Mutating a minibinder against type II pantothenate kinase

The target was the type II pantothenate kinase of Oceanobacillus iheyensis. Its site comprised a largely nonpolar helix face, neighbouring strands with charged and aromatic side chains, and adjoining loops.

Target sequence: MKRIGIDAGGSLVKVAYEEHGKMHLKTYSSHKMEEVIQWLKTLSPYASFHITGGRSRELNLEGYRVYTIPEFKAIMEGTSYLLHQERKLPKSDYLLVNIGTGTSIFYNENRIAGTGIGGGLLTGLGELLTKESSYTQLIQMAKQGDRTKSDLMVRDIYKDSTSPIDETLTAANFGKVGLDPSNSKEDQMAALIQLIGETILLISHGAAQSVKTSQIVFIGGTLTNNQPLQRVFLHFQEQMNYTATFLNNGGHAGAIGAMLSS

Starting binder, 89 residues: MYSRRAIADGKLSKMSREEQLAVVDKQLEILRKMLESGFDLEDDPYLRERAKRWYRALAELRKAIGDGRYSEELDKKVIDLFKEDDEAN

This is the structural model for those sequences.
Amino acid sequence: MKRIGIDAGGSLVKVAYEEHGKMHLKTYSSHKMEEVIQWLKTLSPYASFHITGGRSRELNLEGYRVYTIPEFKAIMEGTSYLLHQERKLPKSDYLLVNIGTGTSIFYNENRIAGTGIGGGLLTGLGELLTKESSYTQLIQMAKQGDRTKSDLMVRDIYKDSTSPIDETLTAANFGKVGLDPSNSKEDQMAALIQLIGETILLISHGAAQSVKTSQIVFIGGTLTNNQPLQRVFLHFQEQMNYTATFLNNGGHAGAIGAMLSS
Amino acid sequence: MYSRRAIADGKLSKMSREEQLAVVDKQLEILRKMLESGFDLEDDPYLRERAKRWYRALAELRKAIGDGRYSEELDKKVIDLFKEDDEAN
Repeated sequence: MKRIGIDAGGSLVKVAYEEHGKMHLKTYSSHKMEEVIQWLKTLSPYASFHITGGRSRELNLEGYRVYTIPEFKAIMEGTSYLLHQERKLPKSDYLLVNIGTGTSIFYNENRIAGTGIGGGLLTGLGELLTKESSYTQLIQMAKQGDRTKSDLMVRDIYKDSTSPIDETLTAANFGKVGLDPSNSKEDQMAALIQLIGETILLISHGAAQSVKTSQIVFIGGTLTNNQPLQRVFLHFQEQMNYTATFLNNGGHAGAIGAMLSS
Repeated sequence: MYSRRAIADGKLSKMSREEQLAVVDKQLEILRKMLESGFDLEDDPYLRERAKRWYRALAELRKAIGDGRYSEELDKKVIDLFKEDDEAN
């Protein structure tokens, strides 16, 4: 491997390299950053390092060829690569939503919006609610839950009377928890992902309207095997008039884009 | 810090026996951890086989140094193995 892409994030380090014409993608805890760097130096002692992410300056790469890539450029280059590889290129321009520890929204090489709502909230509040610290297990709990047991729904308010708005909408996130003692940790985890998804979607939709696009590409590690979150973004497409695109390897867009940038 | 680059560049021959052991032991530890975390290498079988070859070669060199049988010929075998594997990529 002659080029190594590294996205050094707050909680995760992402690595991309090409070997025998195949792209290889790795994810590690940021606590393992020094060990990962020693691995890469051992595997490819003469490689160039293409680095991005908020913690990229913590990488000890003295004596190596290093290219520092701005986060927005790395994310955009990597997303363009993945859109082509997965044959999902939108027919027009698009808003890019990167859901990592927090969420960043990009349009035309600029970060135009953001929120602290993302994977950090999912795992942080998920652990407080369930005592589970594993991302994968938190997602499995959400898949087994019914968020309508924890969320107060519009239908709960209007019961047998005609509702002035869609009865399937959320009236208050977590609004049922104190009222229905039968809600489970799984129900609460499902409701947490619903809260995260609805919040990100409203911010993203507002940004998409401001730049006059209906194409929204969602990337970031918080979407990895997270069908509950993807379902939130898919559910509102017709109602809010946008098209959601997901990338299988979207969590590595920064590492890929860094590796490819020169 | 001790790295595979120091070995690949032939710097072992200029080190004391204690320094040679420190460098080689560090690389063996790194390689052992990579091989033990096998699922990180599941999609890269070429990398896994290289790490195994390197581990075996360095383990042989380590034994020779520890037994007082270090030679530039044995060191060169490791350097040549690294060069071949680095050029194949």

All structures were computed, and every binding outcome was inferred from them without measurement. Each round mutated the parent, the best design up to that point. Residues belong to the binder unless marked as the target's.

Round 1. Flag on L47→G: possible affinity loss. In helix 3, L47 had rested against target M1 and L43, whereas glycine only grazed target E19. Removing the side chain probably left that nonpolar patch uncovered, and the parent was kept.

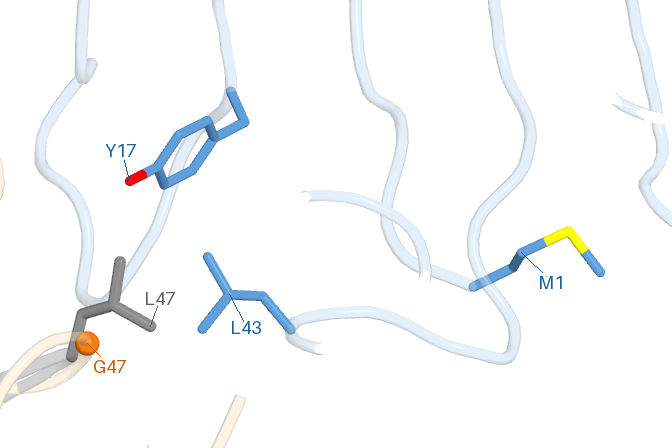
L47→G near target M1, Y17 and L43, with the old side chain gray, the new one orange and target residues blue. Throughout, dashed lines are the polar contacts of just the one model drawn; the text goes by what most predictions agree on, which may be fewer bonds.

Round 2. The predicted affinity with L41→A roughly equalled the parent's. This loop leucine had only brushed target K26, so there was apparently little to lose when alanine made no lasting contact. The mutation was not carried forward.

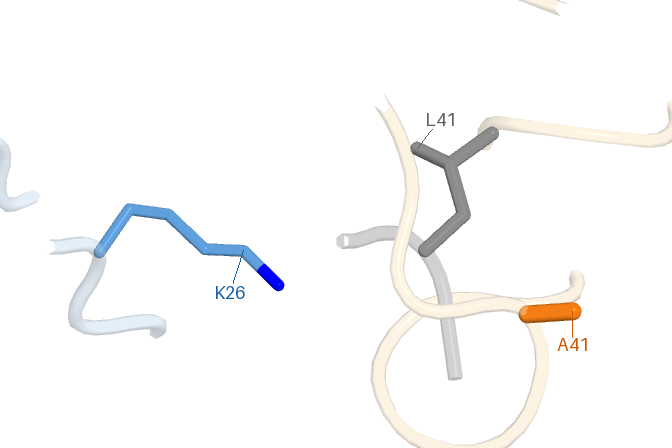
L41→A beside target K26.

Round 3. Introducing D43→V/N89→Y decreased predicted affinity. Valine gave up a loop salt bridge to target K26, and the D40 backbone lost its hydrogen bond to that lysine. The terminal tyrosine traded target E19 for target H20 and K2. The lost polar pairings may have outweighed the new contacts, but neither mutation was tested alone, and both were dropped.

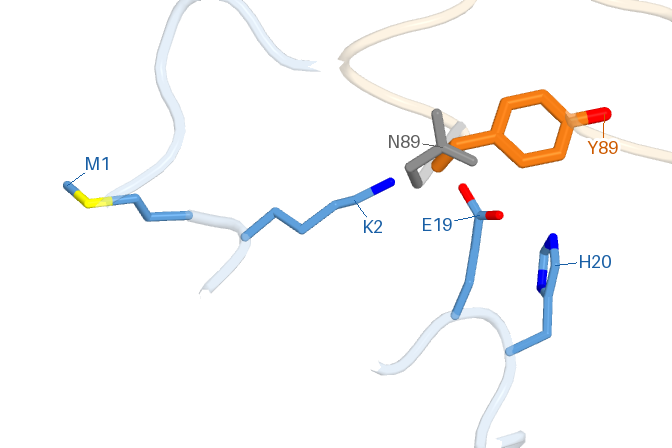
N89→Y among target M1, K2, E19 and H20.

Round 4. The model said A8→Y weakened the interface. In helix 1, alanine had lightly touched target Y46, while tyrosine lay against target P45 and Y46. The added contact did not explain the loss, and alanine stayed.

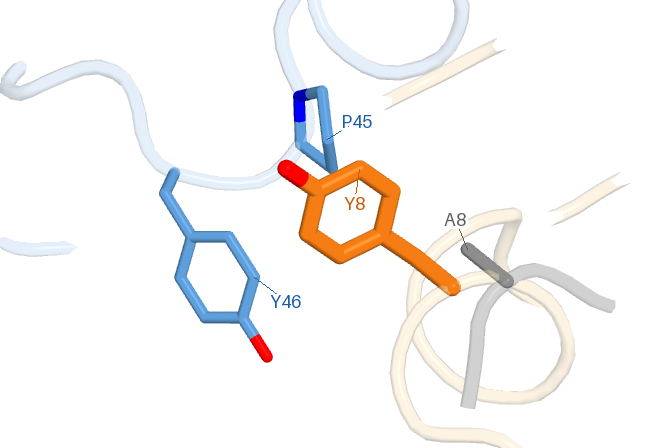
A8→Y beside target P45 and Y46.

Round 5. Flag on R5→E/S37→V: possible affinity loss. R5 in helix 1 had donated hydrogen bonds to the backbone of target P45 and G63. Glutamate, a poor substitute for a donor, kept only contact with target Y64. In helix 2, valine lost serine's faint touch on target W39, and the binder shifted overall. Position 5 seemed the likelier cause, though it was not isolated; neither mutation was kept.

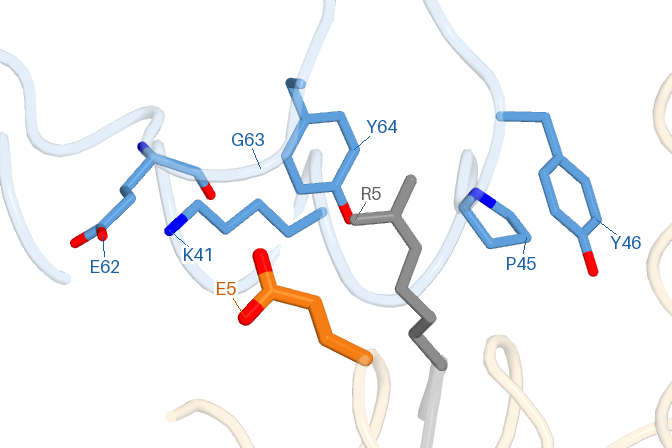
R5→E near target P45, Y46, E62, G63 and Y64.

Round 6. The predicted affinity conferred by D44→N exceeded the parent's. This loop residue kept its hydrogen bond to target Y17 and its contact with target H24, and added a hydrogen bond to target E19. A neutral amide plausibly suited that acidic neighbour better than another carboxylate did. F39 also settled against target Y17, K26 and Y28. This became the parent.

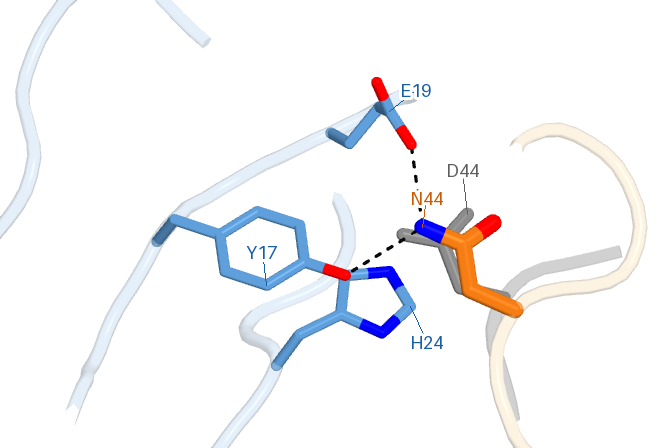
D44→N with target Y17, E19 and H24.

Round 7. Introducing W54→Y lowered predicted affinity. The helix 3 tryptophan had leaned on target L43, but tyrosine scarcely reached target T42 and L43. The smaller ring probably filled the space less well, and W54 stayed.

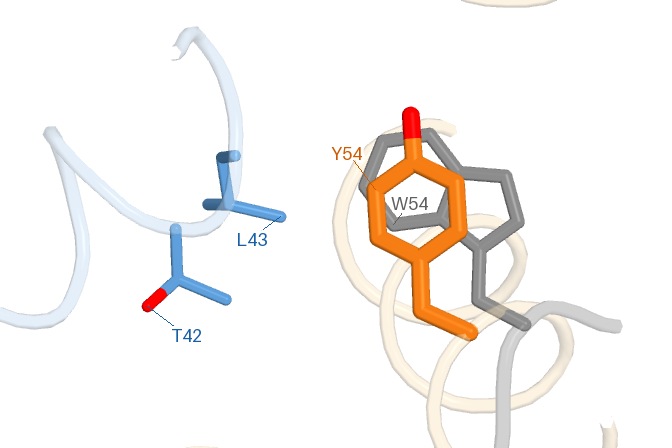
W54→Y beside target T42 and L43.

Round 8. The model said L47→G, now alongside N44, weakened the interface. Contact with target L43 vanished, and F39 came away from target Y17, K26 and L40. Lost nonpolar packing again seemed responsible, and the parent stood.

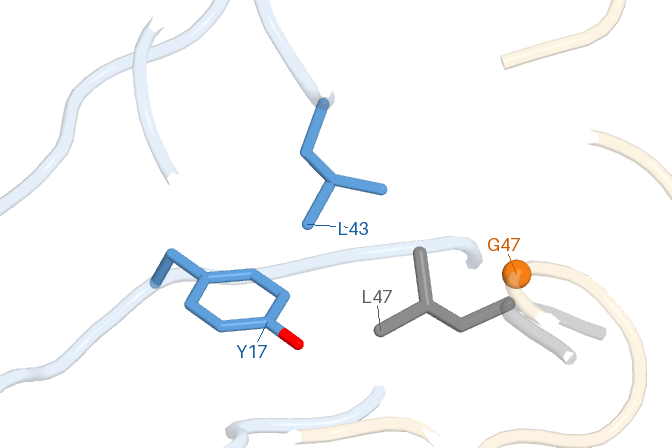
L47→G near target Y17 and L43.

Round 9. Flag on K33→E/W54→Y: possible affinity loss. In helix 2, glutamate put a negative charge beside target E35, which lysine had only skimmed. Tyrosine again loosened contact with target L43. Since W54→Y had fared worse alone, any extra cost from repulsion remained uncertain. Both were discarded.

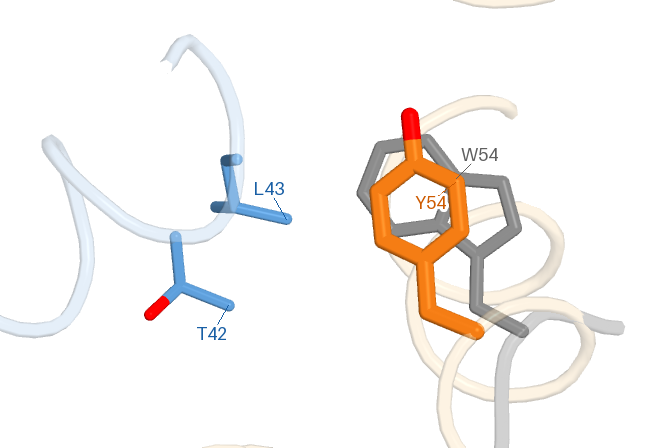
W54→Y with target T42 and L43.

Round 10. The predicted affinity with R5→M trailed the parent's. Methionine lay against target G63 and Y64 but could not reproduce arginine's hydrogen bonds to the target backbone. As in round 5, D9 also lost its bond to target Y46. Nonpolar contact alone appeared insufficient here, and R5 stayed.

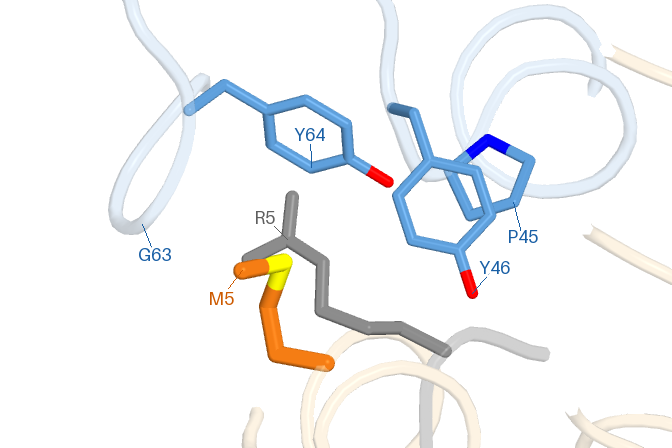
R5→M among target P45, Y46, G63 and Y64.

Round 11. Introducing N44→Y decreased computed affinity. The ring rested on target H24 and K26 but gave up the hydrogen bonds to target Y17 and E19. The position seemed to suit a compact polar group, and the parent was retained.

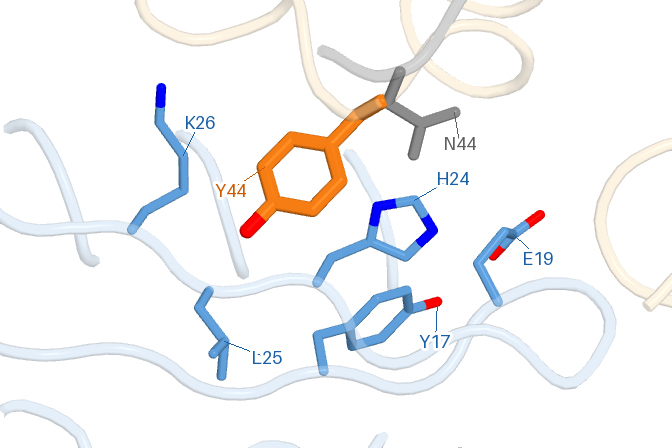
N44→Y near target Y17, E19, H24 and K26.

Round 12. The model said R4→M strengthened the interface. In helix 1, methionine lost arginine's hydrogen bond to the backbone of target T42 but stayed against target T42 and P45. An uncharged chain may have been easier to bury there. Nearby, S3 met target Y64, A8 met target P45, and the R5 backbone bonded to target Y64, although R5 lost its bond to target G63. This became the parent, carrying M4 and N44.

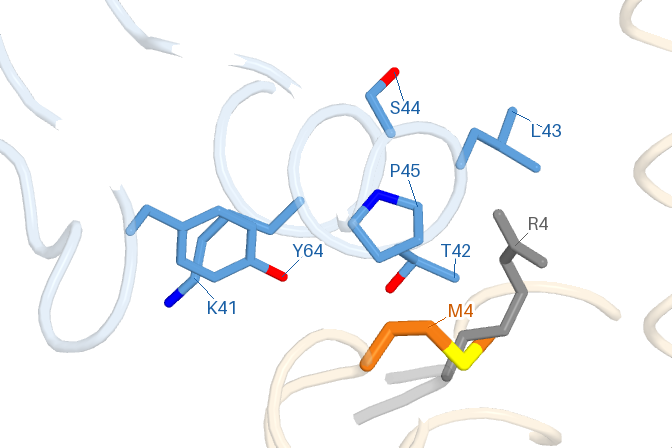
R4→M near target K41, T42, P45 and Y64.

Round 13. Flag on D43→Q: predicted affinity about unchanged. A hydrogen bond replaced the salt bridge to target K26, suggesting that a neutral polar partner could serve this lysine. The parent kept D43.

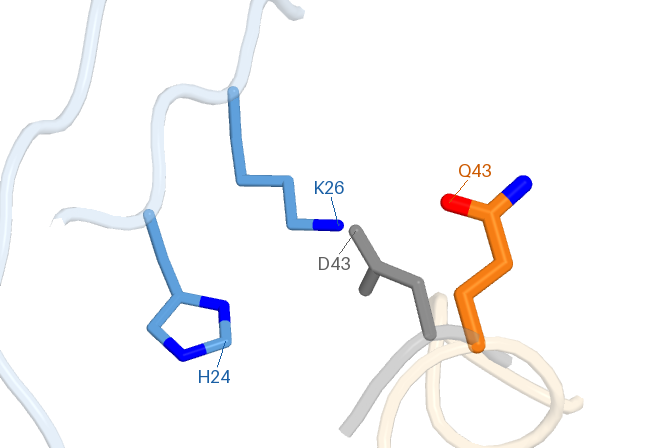
D43→Q beside target H24 and K26.

Round 14. The predicted affinity conferred by N44→D/L47→G exceeded the parent's. In this parent, N44 had retained only its contact with target H24. Aspartate regained the hydrogen bond to target Y17, despite the like charge of target E19 nearby. Glycine largely withdrew from target M1 and L43, while L41 moved onto target W39 and L43, perhaps compensating. Neither mutation was isolated on this parent, so neither earned sole credit, and both were carried forward. The result differed from the round 1 variant only by M4, and the contacts did not explain why that background mattered so much.

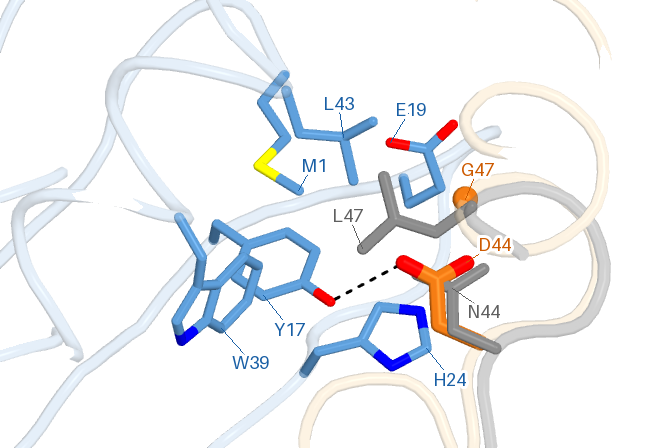
N44→D/L47→G among target M1, Y17, E19, H24, W39 and L43.

Round 15. Introducing K83→R left predicted affinity about the same. In helix 4, either long, basic side chain lay against target Y46, apparently serving equally well. K83 stayed.

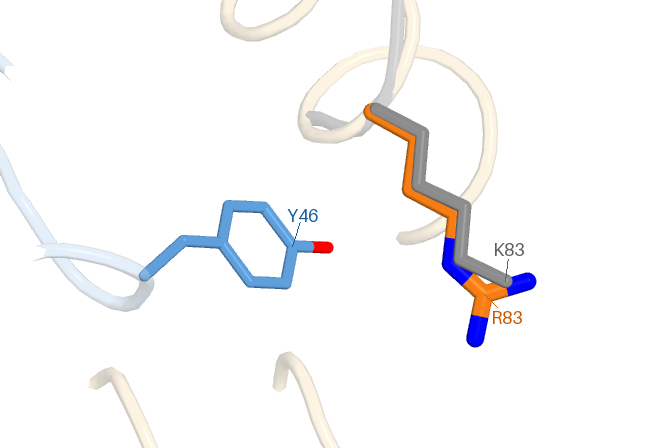
K83→R beside target Y46.

Round 16. The model said D44→S/W54→Y weakened the interface. Serine, perhaps too short, lost the hydrogen bond to target Y17 and the contacts with target E19 and H24. Tyrosine held on to target L43 but lost target P45. Given the earlier cost of W54→Y alone, serine's share was unclear. Neither was kept.

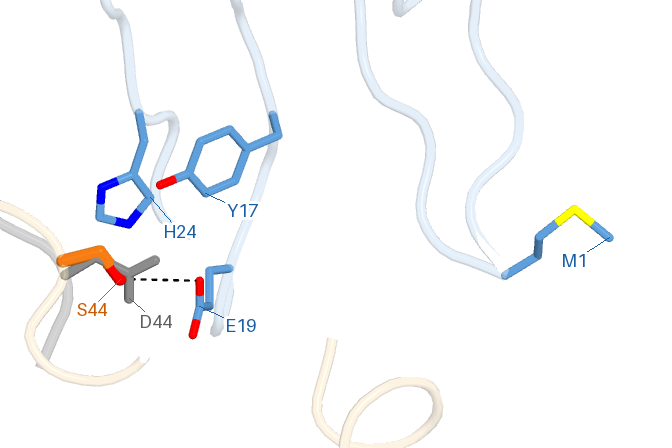
D44→S near target M1, Y17, E19 and H24.

The best design came from round 14 and was predicted to bind far better than the start. Its net mutations were R4→M/L47→G, with position 44 back to aspartate.

Final sequence: MYSMRAIADGKLSKMSREEQLAVVDKQLEILRKMLESGFDLEDDPYGRERAKRWYRALAELRKAIGDGRYSEELDKKVIDLFKEDDEAN

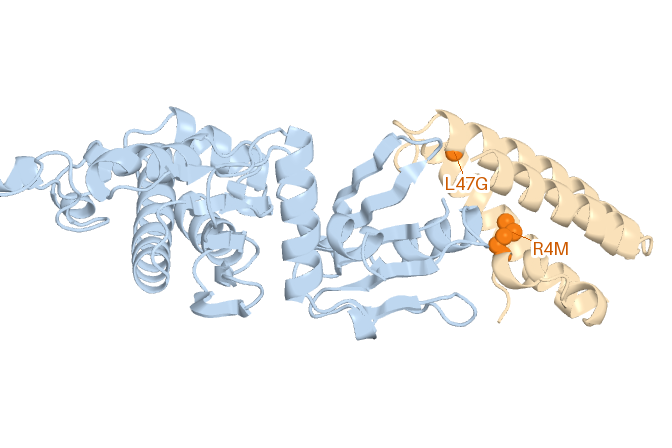
The final complex, with the target pale blue, the binder pale orange and side chains that differ from the start as orange spheres.

Overall, the predictions favored nonpolar cover over target W39, T42, L43 and P45, supplied by M4, I30, L31, M34, L41 and W54. Methionine was preferred to arginine at position 4, and tryptophan to tyrosine at 54. Around that patch they favored polar partners: arginine at 5 for the target backbone, aspartate or glutamine at 43 for target K26, and aspartate or asparagine at 44, depending on background, for target Y17. Q27 bonded to target T42 and R50 paired with target E19, though neither was varied. The predictions argued against tyrosine at 8 or 44 and against removing the hydrogen-bond donors at 5. They favored glycine at 47 only alongside M4 and D44, where L41 covered target L43.